Side-chain substitutions in a minibinder against an iron chaperone

The target was an iron chaperone from Lactobacillaceae.

Target sequence: MNAEILEYIDNISNAENRKKFKSIIDWTMTNYPKLDMRMAWNQPTFTDHGTFIVSYKSTIDHISVTSEVYTIQKFTKEIRNSGYKYGKMTYQIPYSENFDSKLLQTLIDFNISDKRDTTRFWRKNSDA

Starting binder sequence: QFTAQEEYELKRDLFLQAGLTDEEVEALFTAPDPEEAIEELAEEYPDFSDDDLDFMLDMAREAKALARQ

Every structure and binding outcome described here was computed, and none was measured.

1. F2Y left predicted binding about the same, so the starting design remained the baseline. F2, in a binder loop, lay against the target's R38 and F121. Tyrosine only grazed these residues and G50, and its added hydroxyl brought no evident benefit.

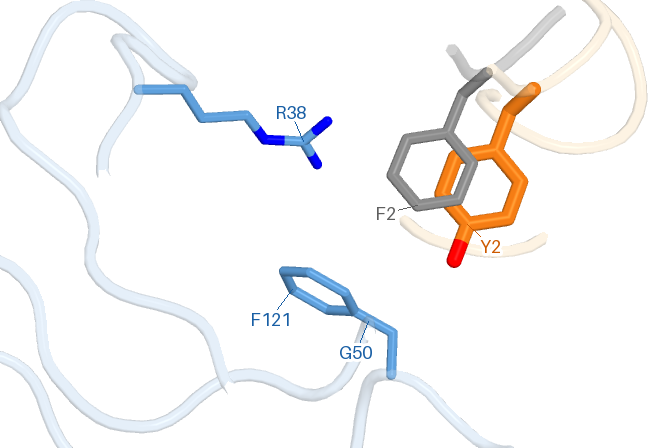
F2Y, with the old side chain in gray, the new one in orange, and target residues R38, G50 and F121 in blue. Dashes in these pictures mark polar contacts in a single prediction; the description keeps to bonds found in a majority of the models.

2. L14F strengthened the modelled interaction and became the baseline. In helix 1 of the binder, leucine had contacted the target's W122, whereas phenylalanine reached both W122 and M89. The larger ring probably covered this hydrophobic surface more fully, outweighing losses elsewhere that included the salt bridge from binder E7 to target R38.

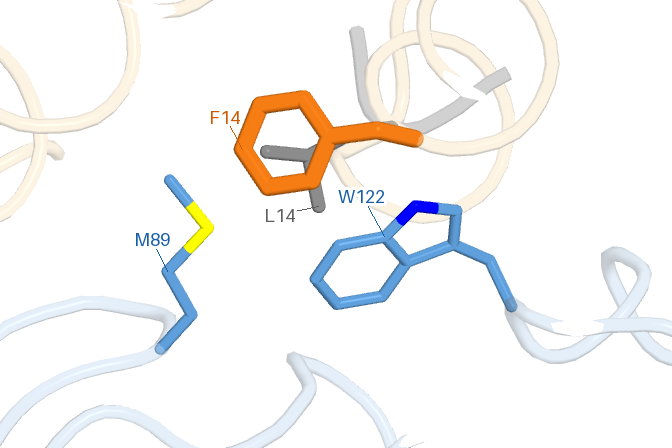
L14F beside target residues M89 and W122.

3. Q17R/D52Y was predicted to bind far worse and was discarded. In helix 1, Q17 had hydrogen-bonded to the backbone of target V69; arginine lost that bond and brought its positive charge near the target's R120. In helix 4, D52 had hydrogen-bonded to the backbone of target K88, M89 and T90 and to the T90 side chain, while tyrosine merely rested against M89. Either substitution could have contributed.

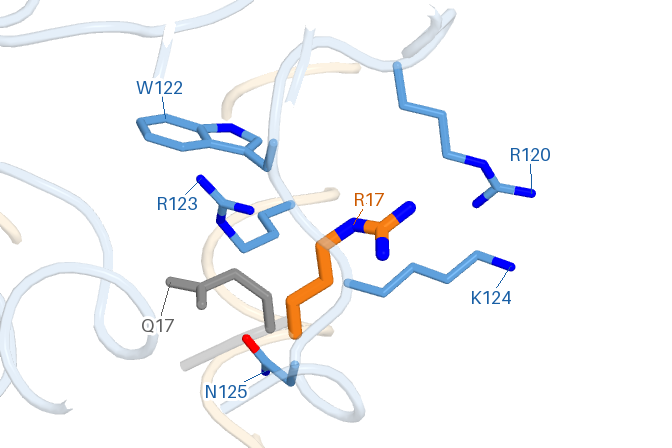
Q17R, with the old binder overlaid on the new pose, near target residues R120, W122, K124 and N125.

4. With L16Y/E62K, the modelled interaction hardly changed, and the baseline stood. Binder position 16 lost a backbone hydrogen bond to target N125, while lysine at 62 lay more fully against target W41 than glutamate had. The salt bridge from binder D13 to target R120 also disappeared. Gains and losses may have cancelled.

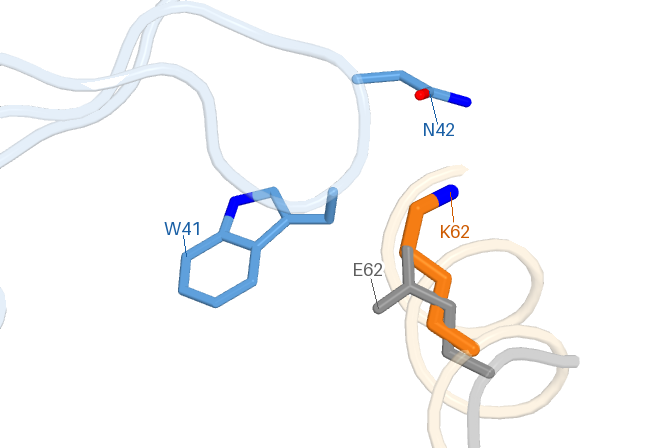
E62K next to target residues W41 and N42.

5. D52Q/F55T made the modelled interaction much weaker and was not kept. Glutamine still hydrogen-bonded to the backbone of target K88 and M89, but no longer to T90. Also in helix 4, F55 had nestled among the target's W41, Q43, T66 and W122, whereas the smaller threonine only touched W41 and hydrogen-bonded to Q43. Polar and hydrophobic contacts were lost together, so their costs could not be separated.

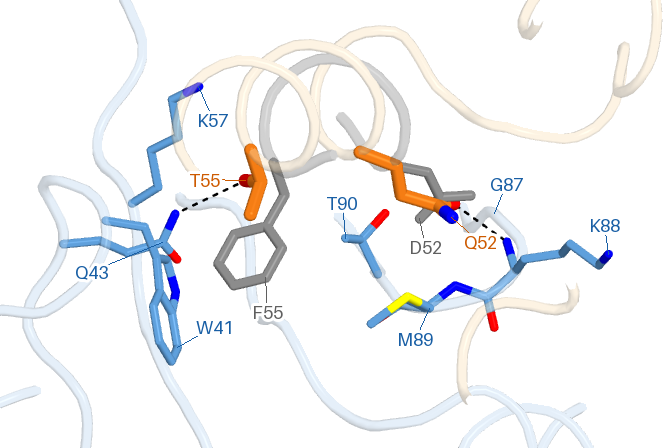
D52Q/F55T among target residues W41, Q43, K88, M89 and T90.

6. D52Y alone was predicted to bind far worse than the baseline and was dropped. The modelled placement was too uncertain to assign contacts to the tyrosine. A bulky, neutral ring presumably could not replace the aspartate's hydrogen bonds to the target's K88–T90 loop. This substitution was thus sufficient for a large loss without the Q17R of variant 3.

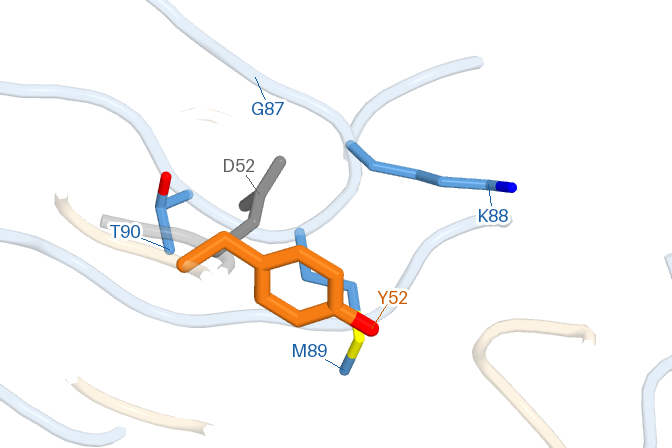
D52Y with target residues G87, K88, M89 and T90.

7. K11I was predicted to bind better and was carried forward. Both side chains at this helix 1 position only brushed target W41, so their direct contacts did not explain the gain. The effect may have been indirect, since binder E7 acquired a hydrogen bond to W41 and binder A18 came against target M89.

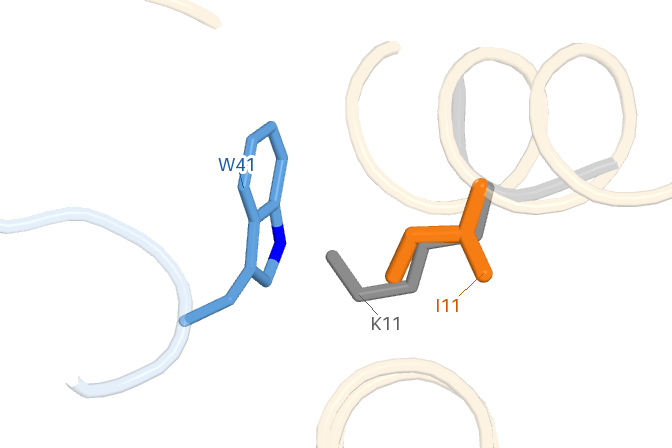
K11I near target residue W41.

8. F48K/F55M weakened the modelled interaction, and the baseline was retained. Lysine at binder loop position 48 still touched the target's K88, though it now shared its charge. Methionine at 55 contacted target T66 and M89 but gave up W41, Q43 and W122. Loss of the ring at 55 was a plausible cause, although neither substitution was tested alone.

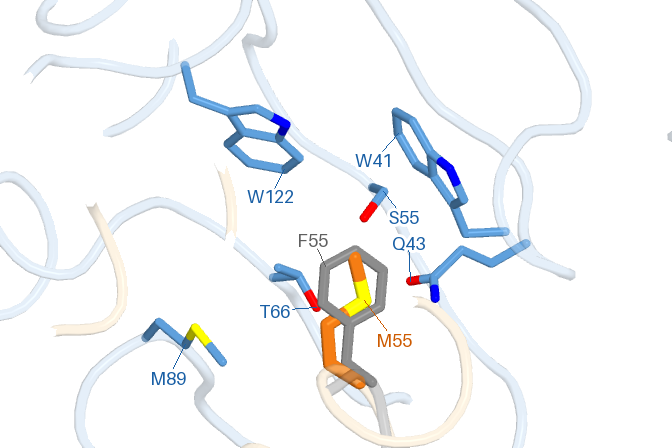
F55M among target residues W41, Q43, T66, M89 and W122.

9. The D52M variant was predicted to bind worse and was set aside. Methionine lay against target K88 and M89 but made none of the aspartate's hydrogen bonds. New bonds from binder Q17 to the target did not make up the difference. Like the other replacements at 52, this suggested that the target loop favored a short carboxylate, which readily accepts hydrogen bonds from backbone amides.

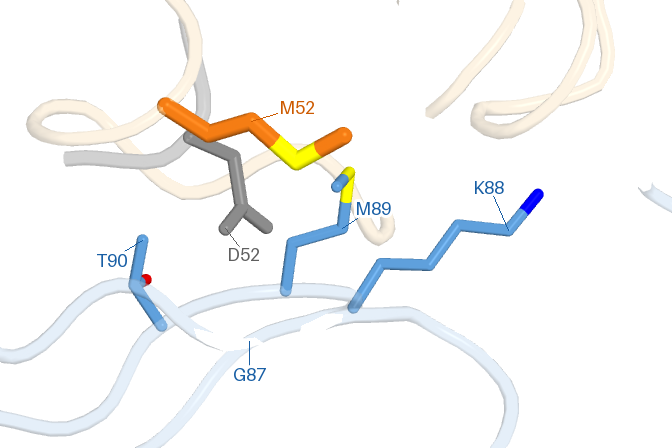
D52M beside the target's G87, K88, M89 and T90.

10. D58K had no clear effect on predicted binding and was not adopted. Aspartate in helix 4 had only skirted the target's W41, N42 and K57. Lysine lay along W41 and hydrogen-bonded to its backbone and to Q43, but also approached the positively charged K57. That repulsion, with the loss of binder E7's bond to W41, may have offset the new contacts.

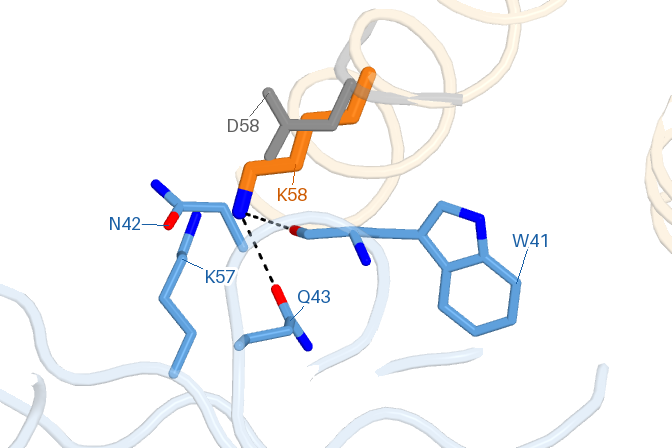
D58K with target residues W41, N42, Q43 and K57.

11. With L10I/E62R the modelled interaction became stronger, giving a new baseline. In helix 1, isoleucine preserved leucine's contact with target F121 and its backbone hydrogen bond to W122, and added packing against W41 and W122. Arginine at 62 rested on target W41, as glutamate did in the previous baseline. A closer fit to these aromatic residues may have helped, but the credit belonged to the pair.

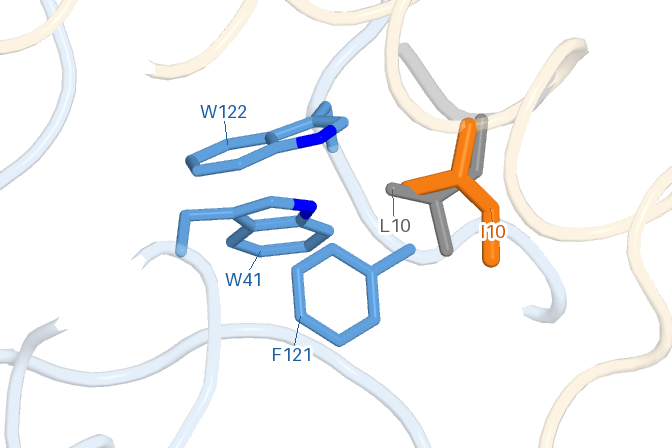
L10I beside target residues W41, F121 and W122.

12. F2W/D58V was predicted to bind better, and both substitutions entered the baseline. Tryptophan kept the contacts with target R38 and F121 and extended to W41. Valine settled against W41 too, where aspartate had made only glancing contact. Both added nonpolar surface around the same target ring, a likely reason for their joint gain.

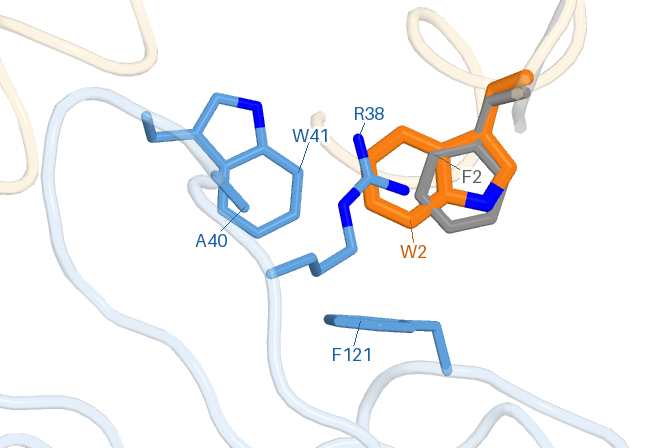
F2W with target residues R38, A40, W41 and F121.

13. D47N left the modelled interaction essentially unchanged and was not retained. Aspartate and asparagine at this binder loop position both leaned on target K88, suggesting that the negative charge contributed little in this baseline.

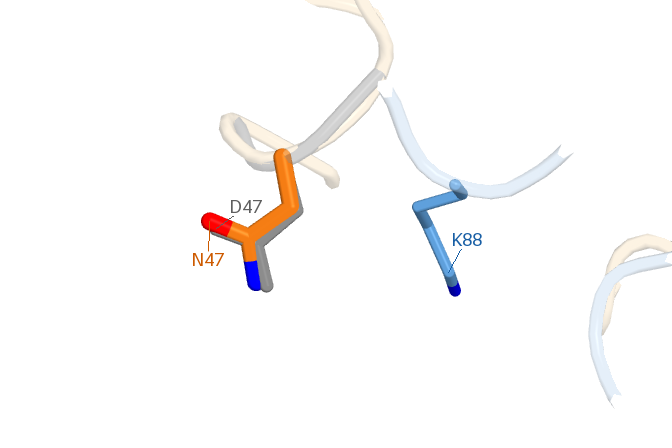
D47N next to target residue K88.

14. F48Y/F55Y was predicted to bind about as well as the baseline, which stayed in place. Binder Y48 still met target K88, and Y55 preserved the contacts with target W41, Q43, T66 and W122. Set against variants 5 and 8, this was consistent with a preference for an aromatic ring at 55, with room for a hydroxyl.

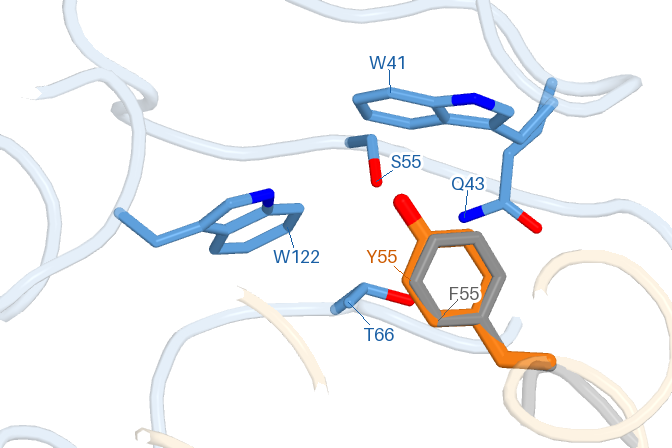
F55Y among target residues W41, Q43, T66 and W122.

15. Q17N/F48D gave a weaker modelled interaction and was rejected. The shorter asparagine lost glutamine's contacts with target E68 and W122 and its bond to the V69 backbone, bonding instead to the backbone of R123 and N125. Aspartate at 48 formed a salt bridge with target K88 in place of the ring's packing. The new polar contacts apparently did not repay what the pair removed.

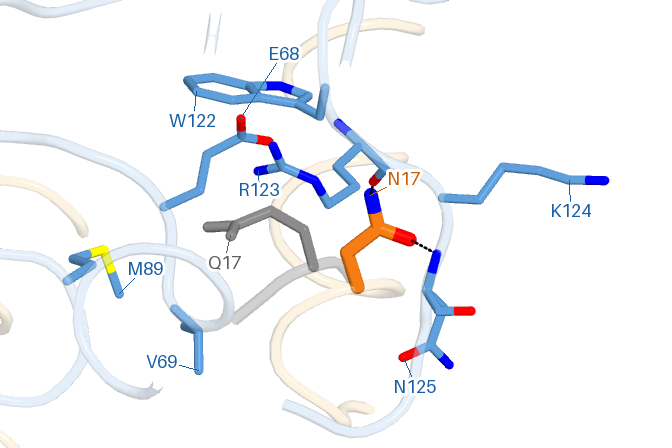
Q17N near target residues E68, V69, W122, R123 and N125.

16. S49A made little difference to predicted binding and was not kept. Alanine in this binder loop lost serine's hydrogen bond to target T90 and only skimmed Y86 and G87. That bond appeared dispensable, perhaps because binder D52 also engaged T90.

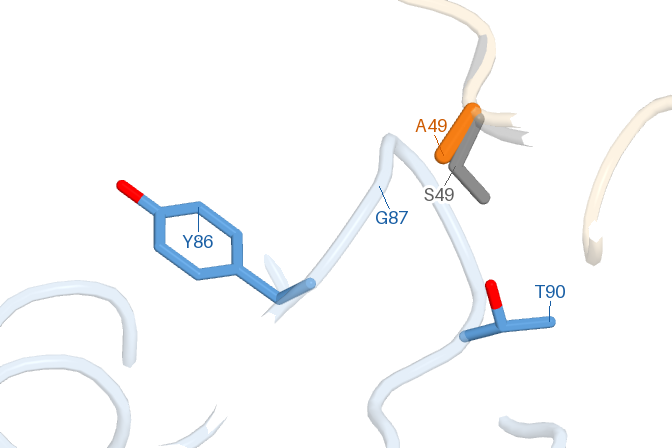
S49A beside target residues Y86, G87 and T90.

The best design was variant 12, which carried F2W/L10I/K11I/L14F/D58V/E62R relative to the start. It was predicted to bind far better than the starting binder, and its interface was modelled with confidence.

Final binder sequence: QWTAQEEYEIIRDFFLQAGLTDEEVEALFTAPDPEEAIEELAEEYPDFSDDDLDFMLVMARRAKALARQ

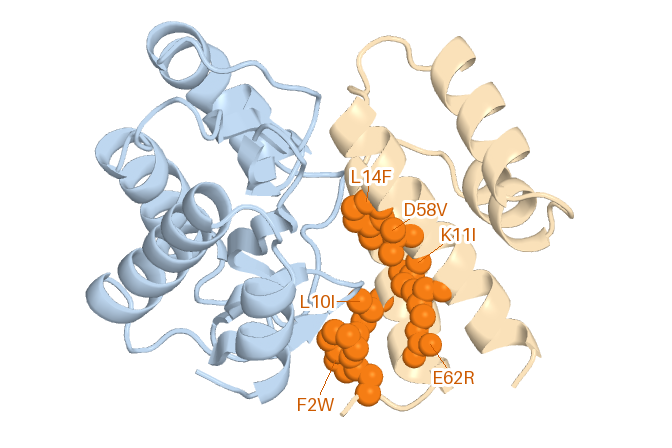
The whole final complex, with the target in pale blue, the binder in pale orange, and side chains that differ from the start as orange spheres.

Overall, the predictions favored hydrophobic coverage of the target's W41, F121, W122 and M89. The binder supplied it through aromatic rings at positions 2, 14 and 55, branched nonpolar side chains at 10, 11 and 58, and methionines at 56 and 59, with R62 also lying against W41. Of the retained substitutions, only L14F and K11I showed a predicted benefit individually.

Among polar residues, the predictions most clearly favored aspartate at binder position 52, hydrogen-bonded to the target's K88–T90 loop. Glutamine at 17 also seemed preferred, though it was replaced only in paired variants. Binder D51 bonded to target H62, S64 and Q92, and binder D13 and D54 formed salt bridges with target R120 and K57, respectively, but these positions were never varied. The computed outcomes argued against larger, uncharged side chains at 52 and, less directly, against replacing Q17 or removing the rings at 48 and 55. Conservative changes at 47 and 49 were tolerated without predicted gain.